Client: My target is a bacterial protein, molybdopterin synthase catalytic subunit 1, and my binder is a nanobody.

Target sequence: MAISAPVVLCHLTREPINEVAVREAVAAPECGAVAIFAGVVRNHSRGREVRYLEYEAYEPMALKQMQRIAEEAAQRWGARVAMVHRLGRMDVGETSVFIAVATPHREQAFEACRWCIDTLKERVPIWKKEICPDGTYWIEGDEAVRSVE

Starting design: QVQLVESGGGSVQAGGSLRLSCAASGNTSSIKSMGWFRQGPGKEREGVASIEIKDSEAYYTDSVKGRFTISQDNAKNTIYLQMNSLKPEDTAMYFCAGFVVVRTSSDEKYKKLYWGRGTQVTVSS

How does it sit?

Consultant: Every structure and binding effect here is computed from a model of the interface, not measured. Numbering runs sequentially along each chain, without an antibody scheme.

The binder's CDR1 and CDR2 meet the target's helical stretch from P60 to R68. Framework F37 lies against target Y58 and W127, while CDR3 reaches target K121 through W127 and the loop around G141.

Client: What does the substitution V102->Y in the binder's CDR3 do?

Consultant: It ranks lower than the start. V102 has no steady contact with the target, yet the tyrosine variant cannot be placed reliably. The contacts don't explain why.

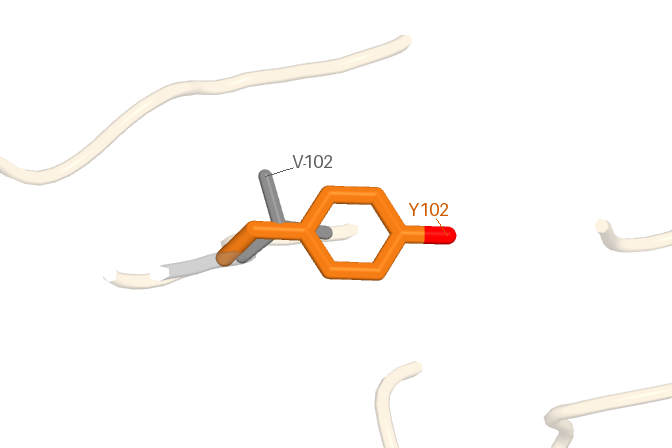
V102->Y, with no target residue near enough to draw; close-ups show old side chains in gray, new ones in orange and target residues in blue. Dashes in these pictures mark polar contacts in a single prediction; the text goes by what most predictions agree on, which may be fewer bonds.

Client: And S33->Y, in CDR1?

Consultant: That is a predicted loss. The serine rests against target M61, and with tyrosine the docking becomes uncertain, perhaps because the ring needs too much room.

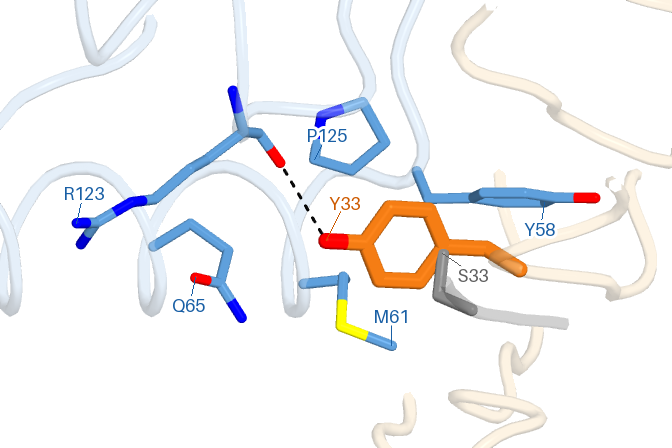
S33->Y with target Y58, M61 and Q65.

Client: What about G98->K in CDR3?

Consultant: It is predicted to be damaging. The glycine only grazes target Y58, and the lysine variant has no dependable binding mode. A long, charged side chain may be hard to house here.

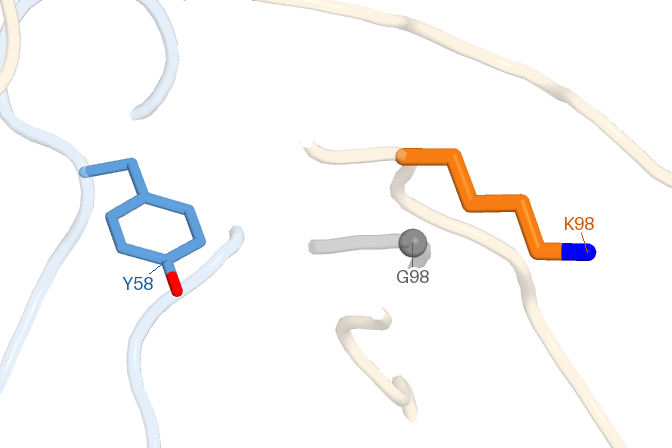
G98->K beside target Y58.

Client: How does L113->A in CDR3 fare?

Consultant: It is a large predicted gain and becomes the best design so far. Alanine keeps leucine's contact with target W127, while binder W115 joins it there and binder K112 forms a salt bridge with target D142. The smaller side chain probably lets its neighbors settle closer.

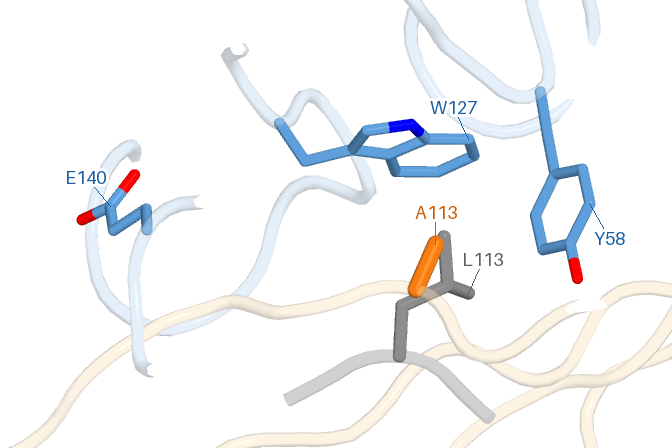
L113->A with target Y58, W127 and E140.

Client: On that background, what about Y59->T in CDR2?

Consultant: It ranks far lower. The tyrosine lies across target P60, M61 and K64, and with threonine no convincing complex emerges. A short side chain presumably cannot cover that helical surface.

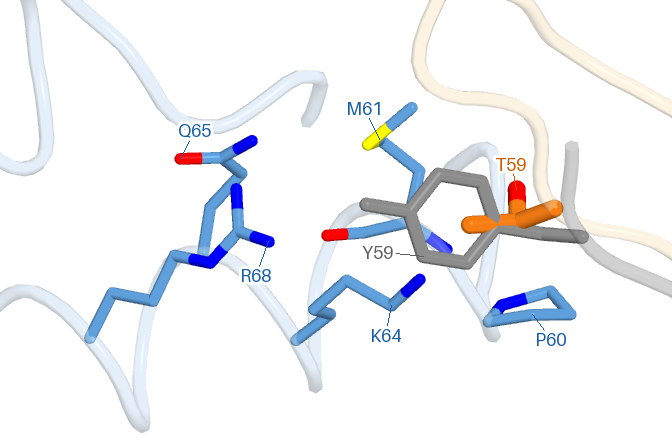
Y59->T with target P60, M61 and K64.

Client: And K109->P in CDR3?

Consultant: It is predicted to be advantageous and is carried forward. The lysine's salt bridge to target E122 goes, and proline only brushes target K121 and E140. However, binder R103 now pairs with E122 and binder E108 with K121, although W115 leaves target W127. Proline may favor a loop shape that presents those charges well.

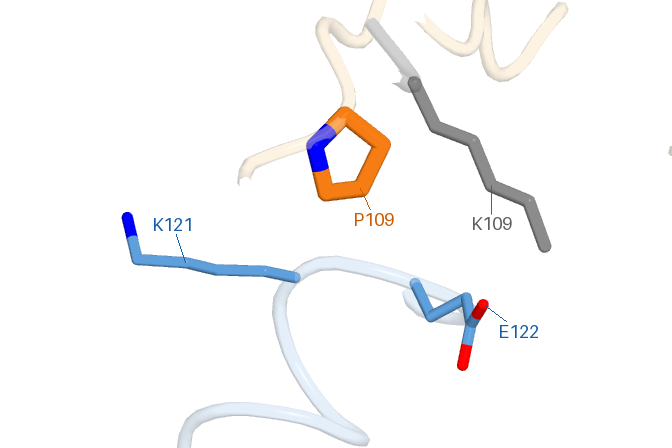
K109->P near target K121 and E122.

Client: What if E52->L in CDR2 comes with F99->Y and K111->R in CDR3?

Consultant: Together they are predicted to destabilize the complex. Leucine stays against target M61 but cannot make glutamate's hydrogen bond to Q65. Y99 bonds to the backbone of target V124 but loses Y58. Arginine gives up lysine's backbone bonds to target L120 and V124, keeps I126, and pairs with E140 while approaching the like charge of K121. No single substitution can be blamed.

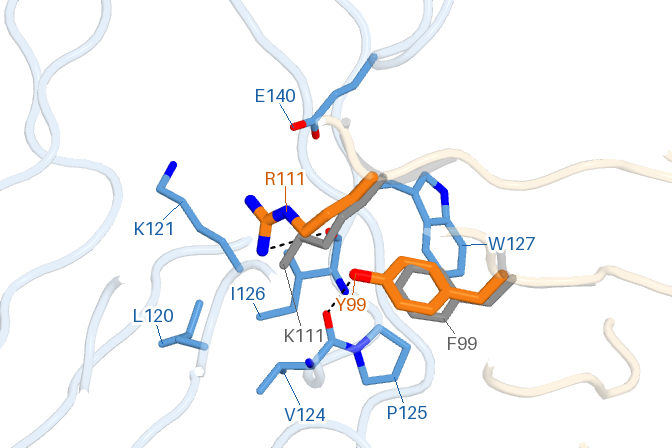
K111->R and F99->Y with target K121, V124, I126 and E140.

Client: What does A113->K do?

Consultant: The predicted loss is large. Alanine sits against target W127, whereas lysine leaves the binder without a credible placement. Taken with the leucine comparison, this suggests space here is tight.

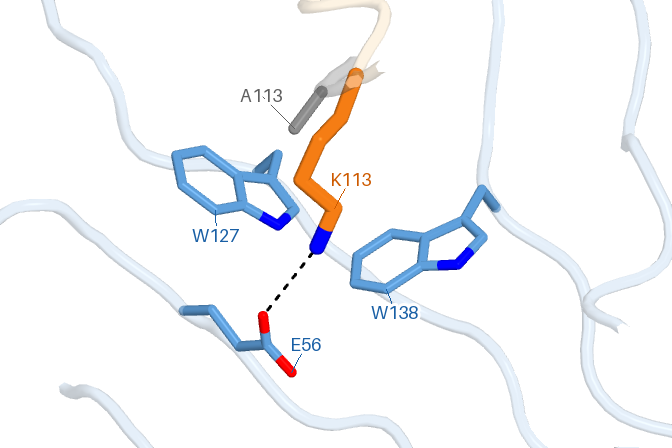
A113->K with target E56, W127 and W138.

Client: How does V102->Y behave in the best design so far?

Consultant: Here it is predicted to be tolerated, with no clear gain, so it is not kept. Neither residue engages the target steadily. Its earlier cost apparently depends on the surrounding sequence.

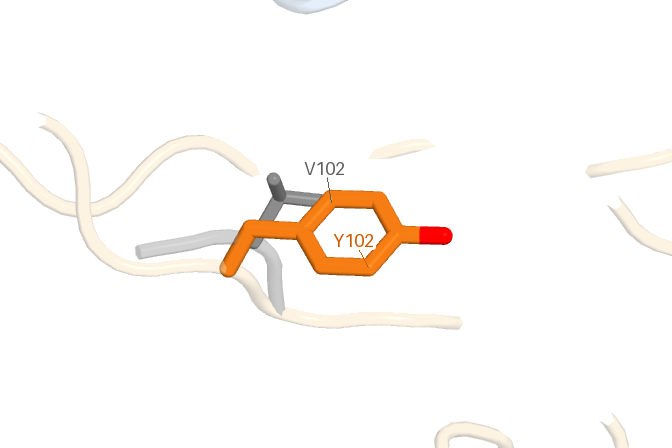
V102->Y, with no target residue within drawing range.

Client: And I51->F in CDR2?

Consultant: That variant ranks lower. Both residues only skim target M61, but binder E52 loses its contact with M61 and binder E108 its salt bridge to target K121. Although P109 reaches target E122, the ring may unsettle the fit indirectly.

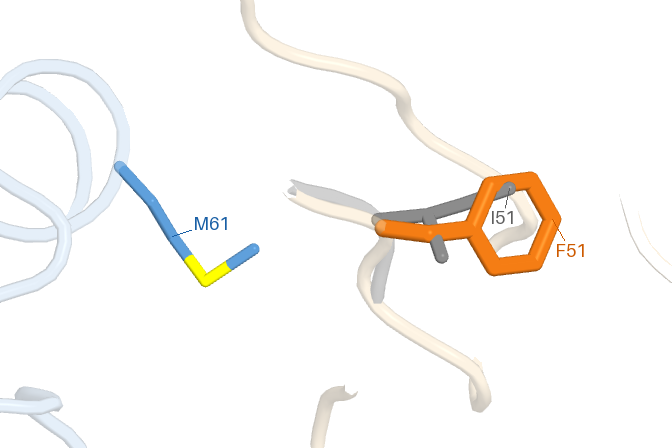
I51->F near target M61.

Client: What about V102->Y, Y110->V and K112->S together in CDR3?

Consultant: They rank about level with the best design so far, which stays. Y102 just reaches target G141. V110 keeps the tyrosine's contacts with target E140 and G141 but loses R46, hydrogen bond included. S112 trades a salt bridge with target D142 for a hydrogen bond to the E140 backbone. These changes may be minor, or may cancel.

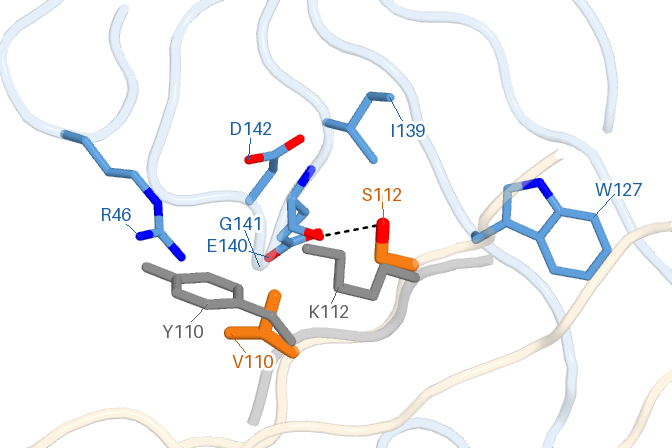
K112->S and Y110->V with target R46, E140, G141 and D142.

Client: What happens with K111->E?

Consultant: It is predicted to be damaging. Lysine hydrogen-bonds to the backbone of target L120, V124 and I126, while glutamate merely leans on K121 and W127. Binder F99 also loses target Y58, and binder E108 loses K121. A likely cause is that a carboxylate cannot donate hydrogen bonds to backbone carbonyls.

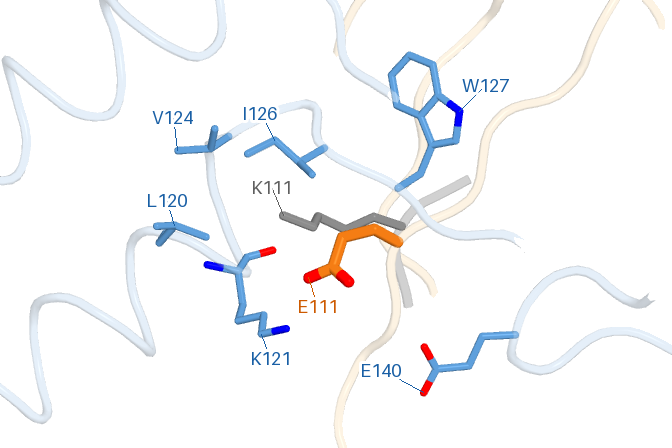
K111->E with target L120, K121, V124, I126 and W127.

Client: And Y110->F?

Consultant: No real change is predicted, so tyrosine stays. Phenylalanine still touches target R46 and G141, losing the E140 contact and the hydrogen bond to R46. The hydroxyl seems dispensable.

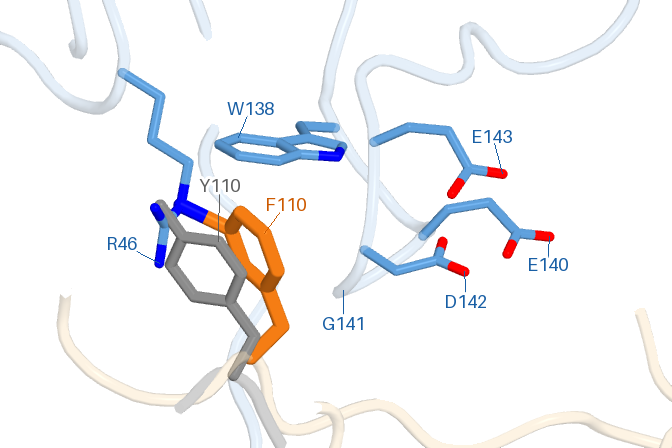
Y110->F with target R46, E140 and G141.

Client: What about G35->E in CDR1, E52->Y in CDR2 and V101->A in CDR3?

Consultant: The combination is predicted to destabilize the complex severely. Beforehand, G35 makes a backbone hydrogen bond to target Y58, E52 meets M61 and Q65, and V101 grazes E122. Afterward, no reliable arrangement is found. Crowding near Y58 or M61 is plausible, but the effects cannot be separated.

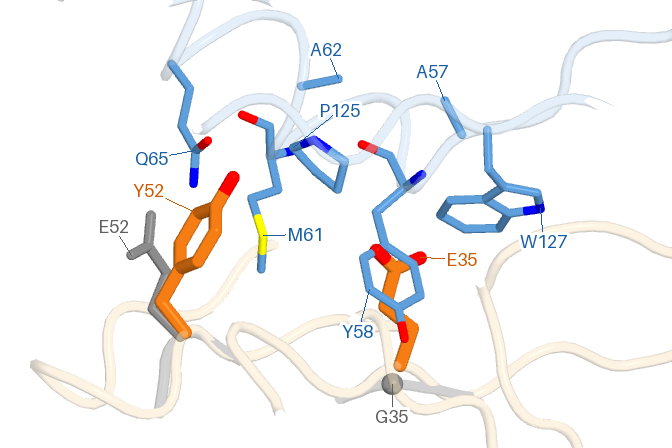
E52->Y and G35->E laid onto the earlier design's pose, with target Y58, M61 and Q65.

Client: How do A97->S, V102->Y and K111->Q do together in CDR3?

Consultant: They rank higher, and all three are carried forward. Serine keeps alanine's contact and backbone hydrogen bond with target Y58, and adds a side-chain hydrogen bond to it. Glutamine exchanges lysine's backbone bonds for one to target K121 and rests against W127. Y102 has no steady partner.

Binder W115 also returns to target W127, and P109 meets K121 as E108 leaves it. Better engagement of Y58 and W127 may explain the predicted gain, but no substitution earns the credit alone.

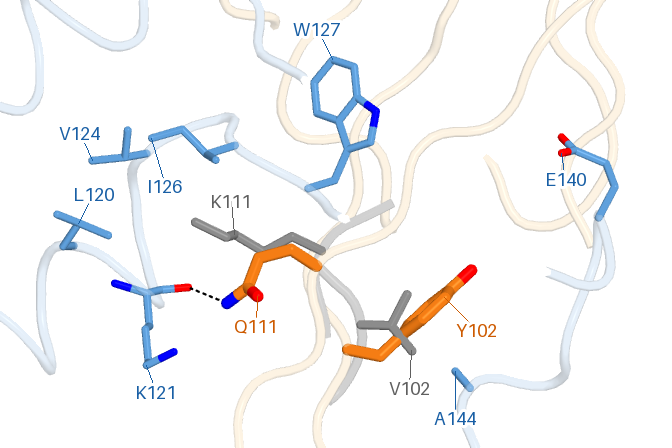
K111->Q and V102->Y with target K121, I126 and W127.

Client: From there, what does S50->V in CDR2 do?

Consultant: It ranks far lower. Valine keeps serine's contact with target Y58 and adds M61, and binder Y59 gains a hydrogen bond to target Q65. But binder S33 and F99 both lose Y58, so the branched side chain may disrupt the fit around that ring.

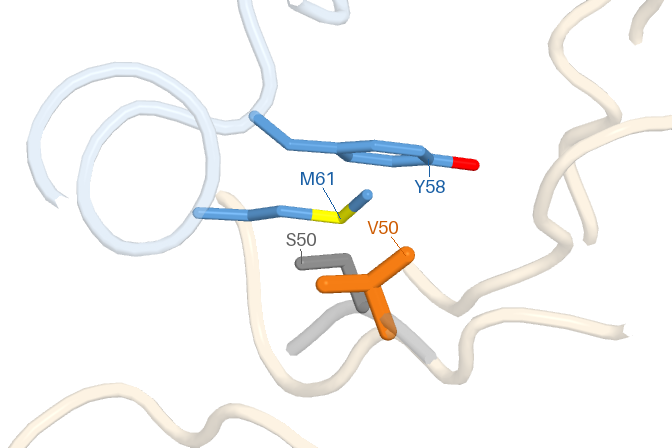
S50->V with target Y58 and M61.

Client: And Y110->L?

Consultant: The predicted effect is neutral, and it is not adopted. Tyrosine touches target R46, whereas leucine has no lasting contact, and binder K112 regains its salt bridge to target D142. Position 110 appears permissive.

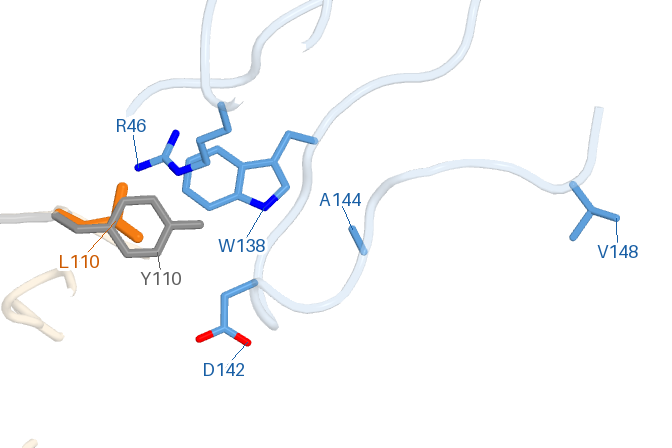
Y110->L with target R46, W138 and D142.

Client: Which design is best overall?

Consultant: The one carrying A97->S, V102->Y, K109->P, K111->Q and L113->A. It ranks far higher than the start, and its interface is predicted with confidence.

Final design: QVQLVESGGGSVQAGGSLRLSCAASGNTSSIKSMGWFRQGPGKEREGVASIEIKDSEAYYTDSVKGRFTISQDNAKNTIYLQMNSLKPEDTAMYFCSGFVVYRTSSDEPYQKAYWGRGTQVTVSS

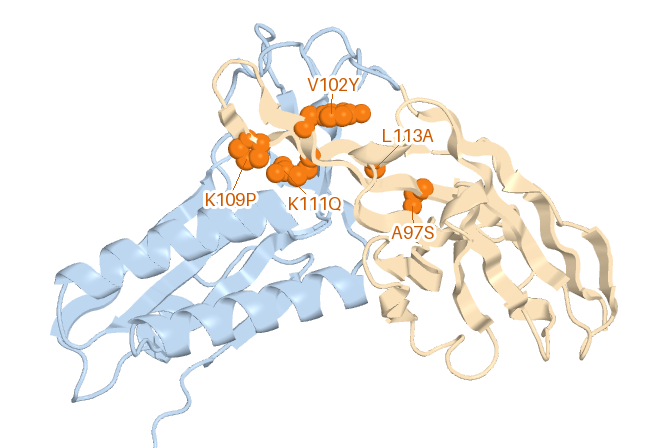
The whole final complex, with the target pale blue, the binder pale orange and side chains that differ from the start as orange spheres.

Client: So what does this target want from a binder?

Consultant: The predictions favor a close fit around target Y58 and W127. Binder F37 and F99 touch both rings. Small residues at binder positions 33, 35, 50 and 97 surround Y58, while a small residue at 113 sits against W127 alongside W115.

On the target's helix, they favor keeping binder Y59 across P60, M61 and K64, with E52 bonding to Q65 and E57 pairing with R68. In CDR3, they favor proline at 109, with R103 pairing with target E122, and a hydrogen-bond donor such as glutamine or lysine at 111. Position 110 accepts several side chains, and 102 takes valine or tyrosine in the improved design.

Avoid added bulk at binder positions 33, 50, 51, 98 and 113, a short side chain at 59, and a negative charge at 111.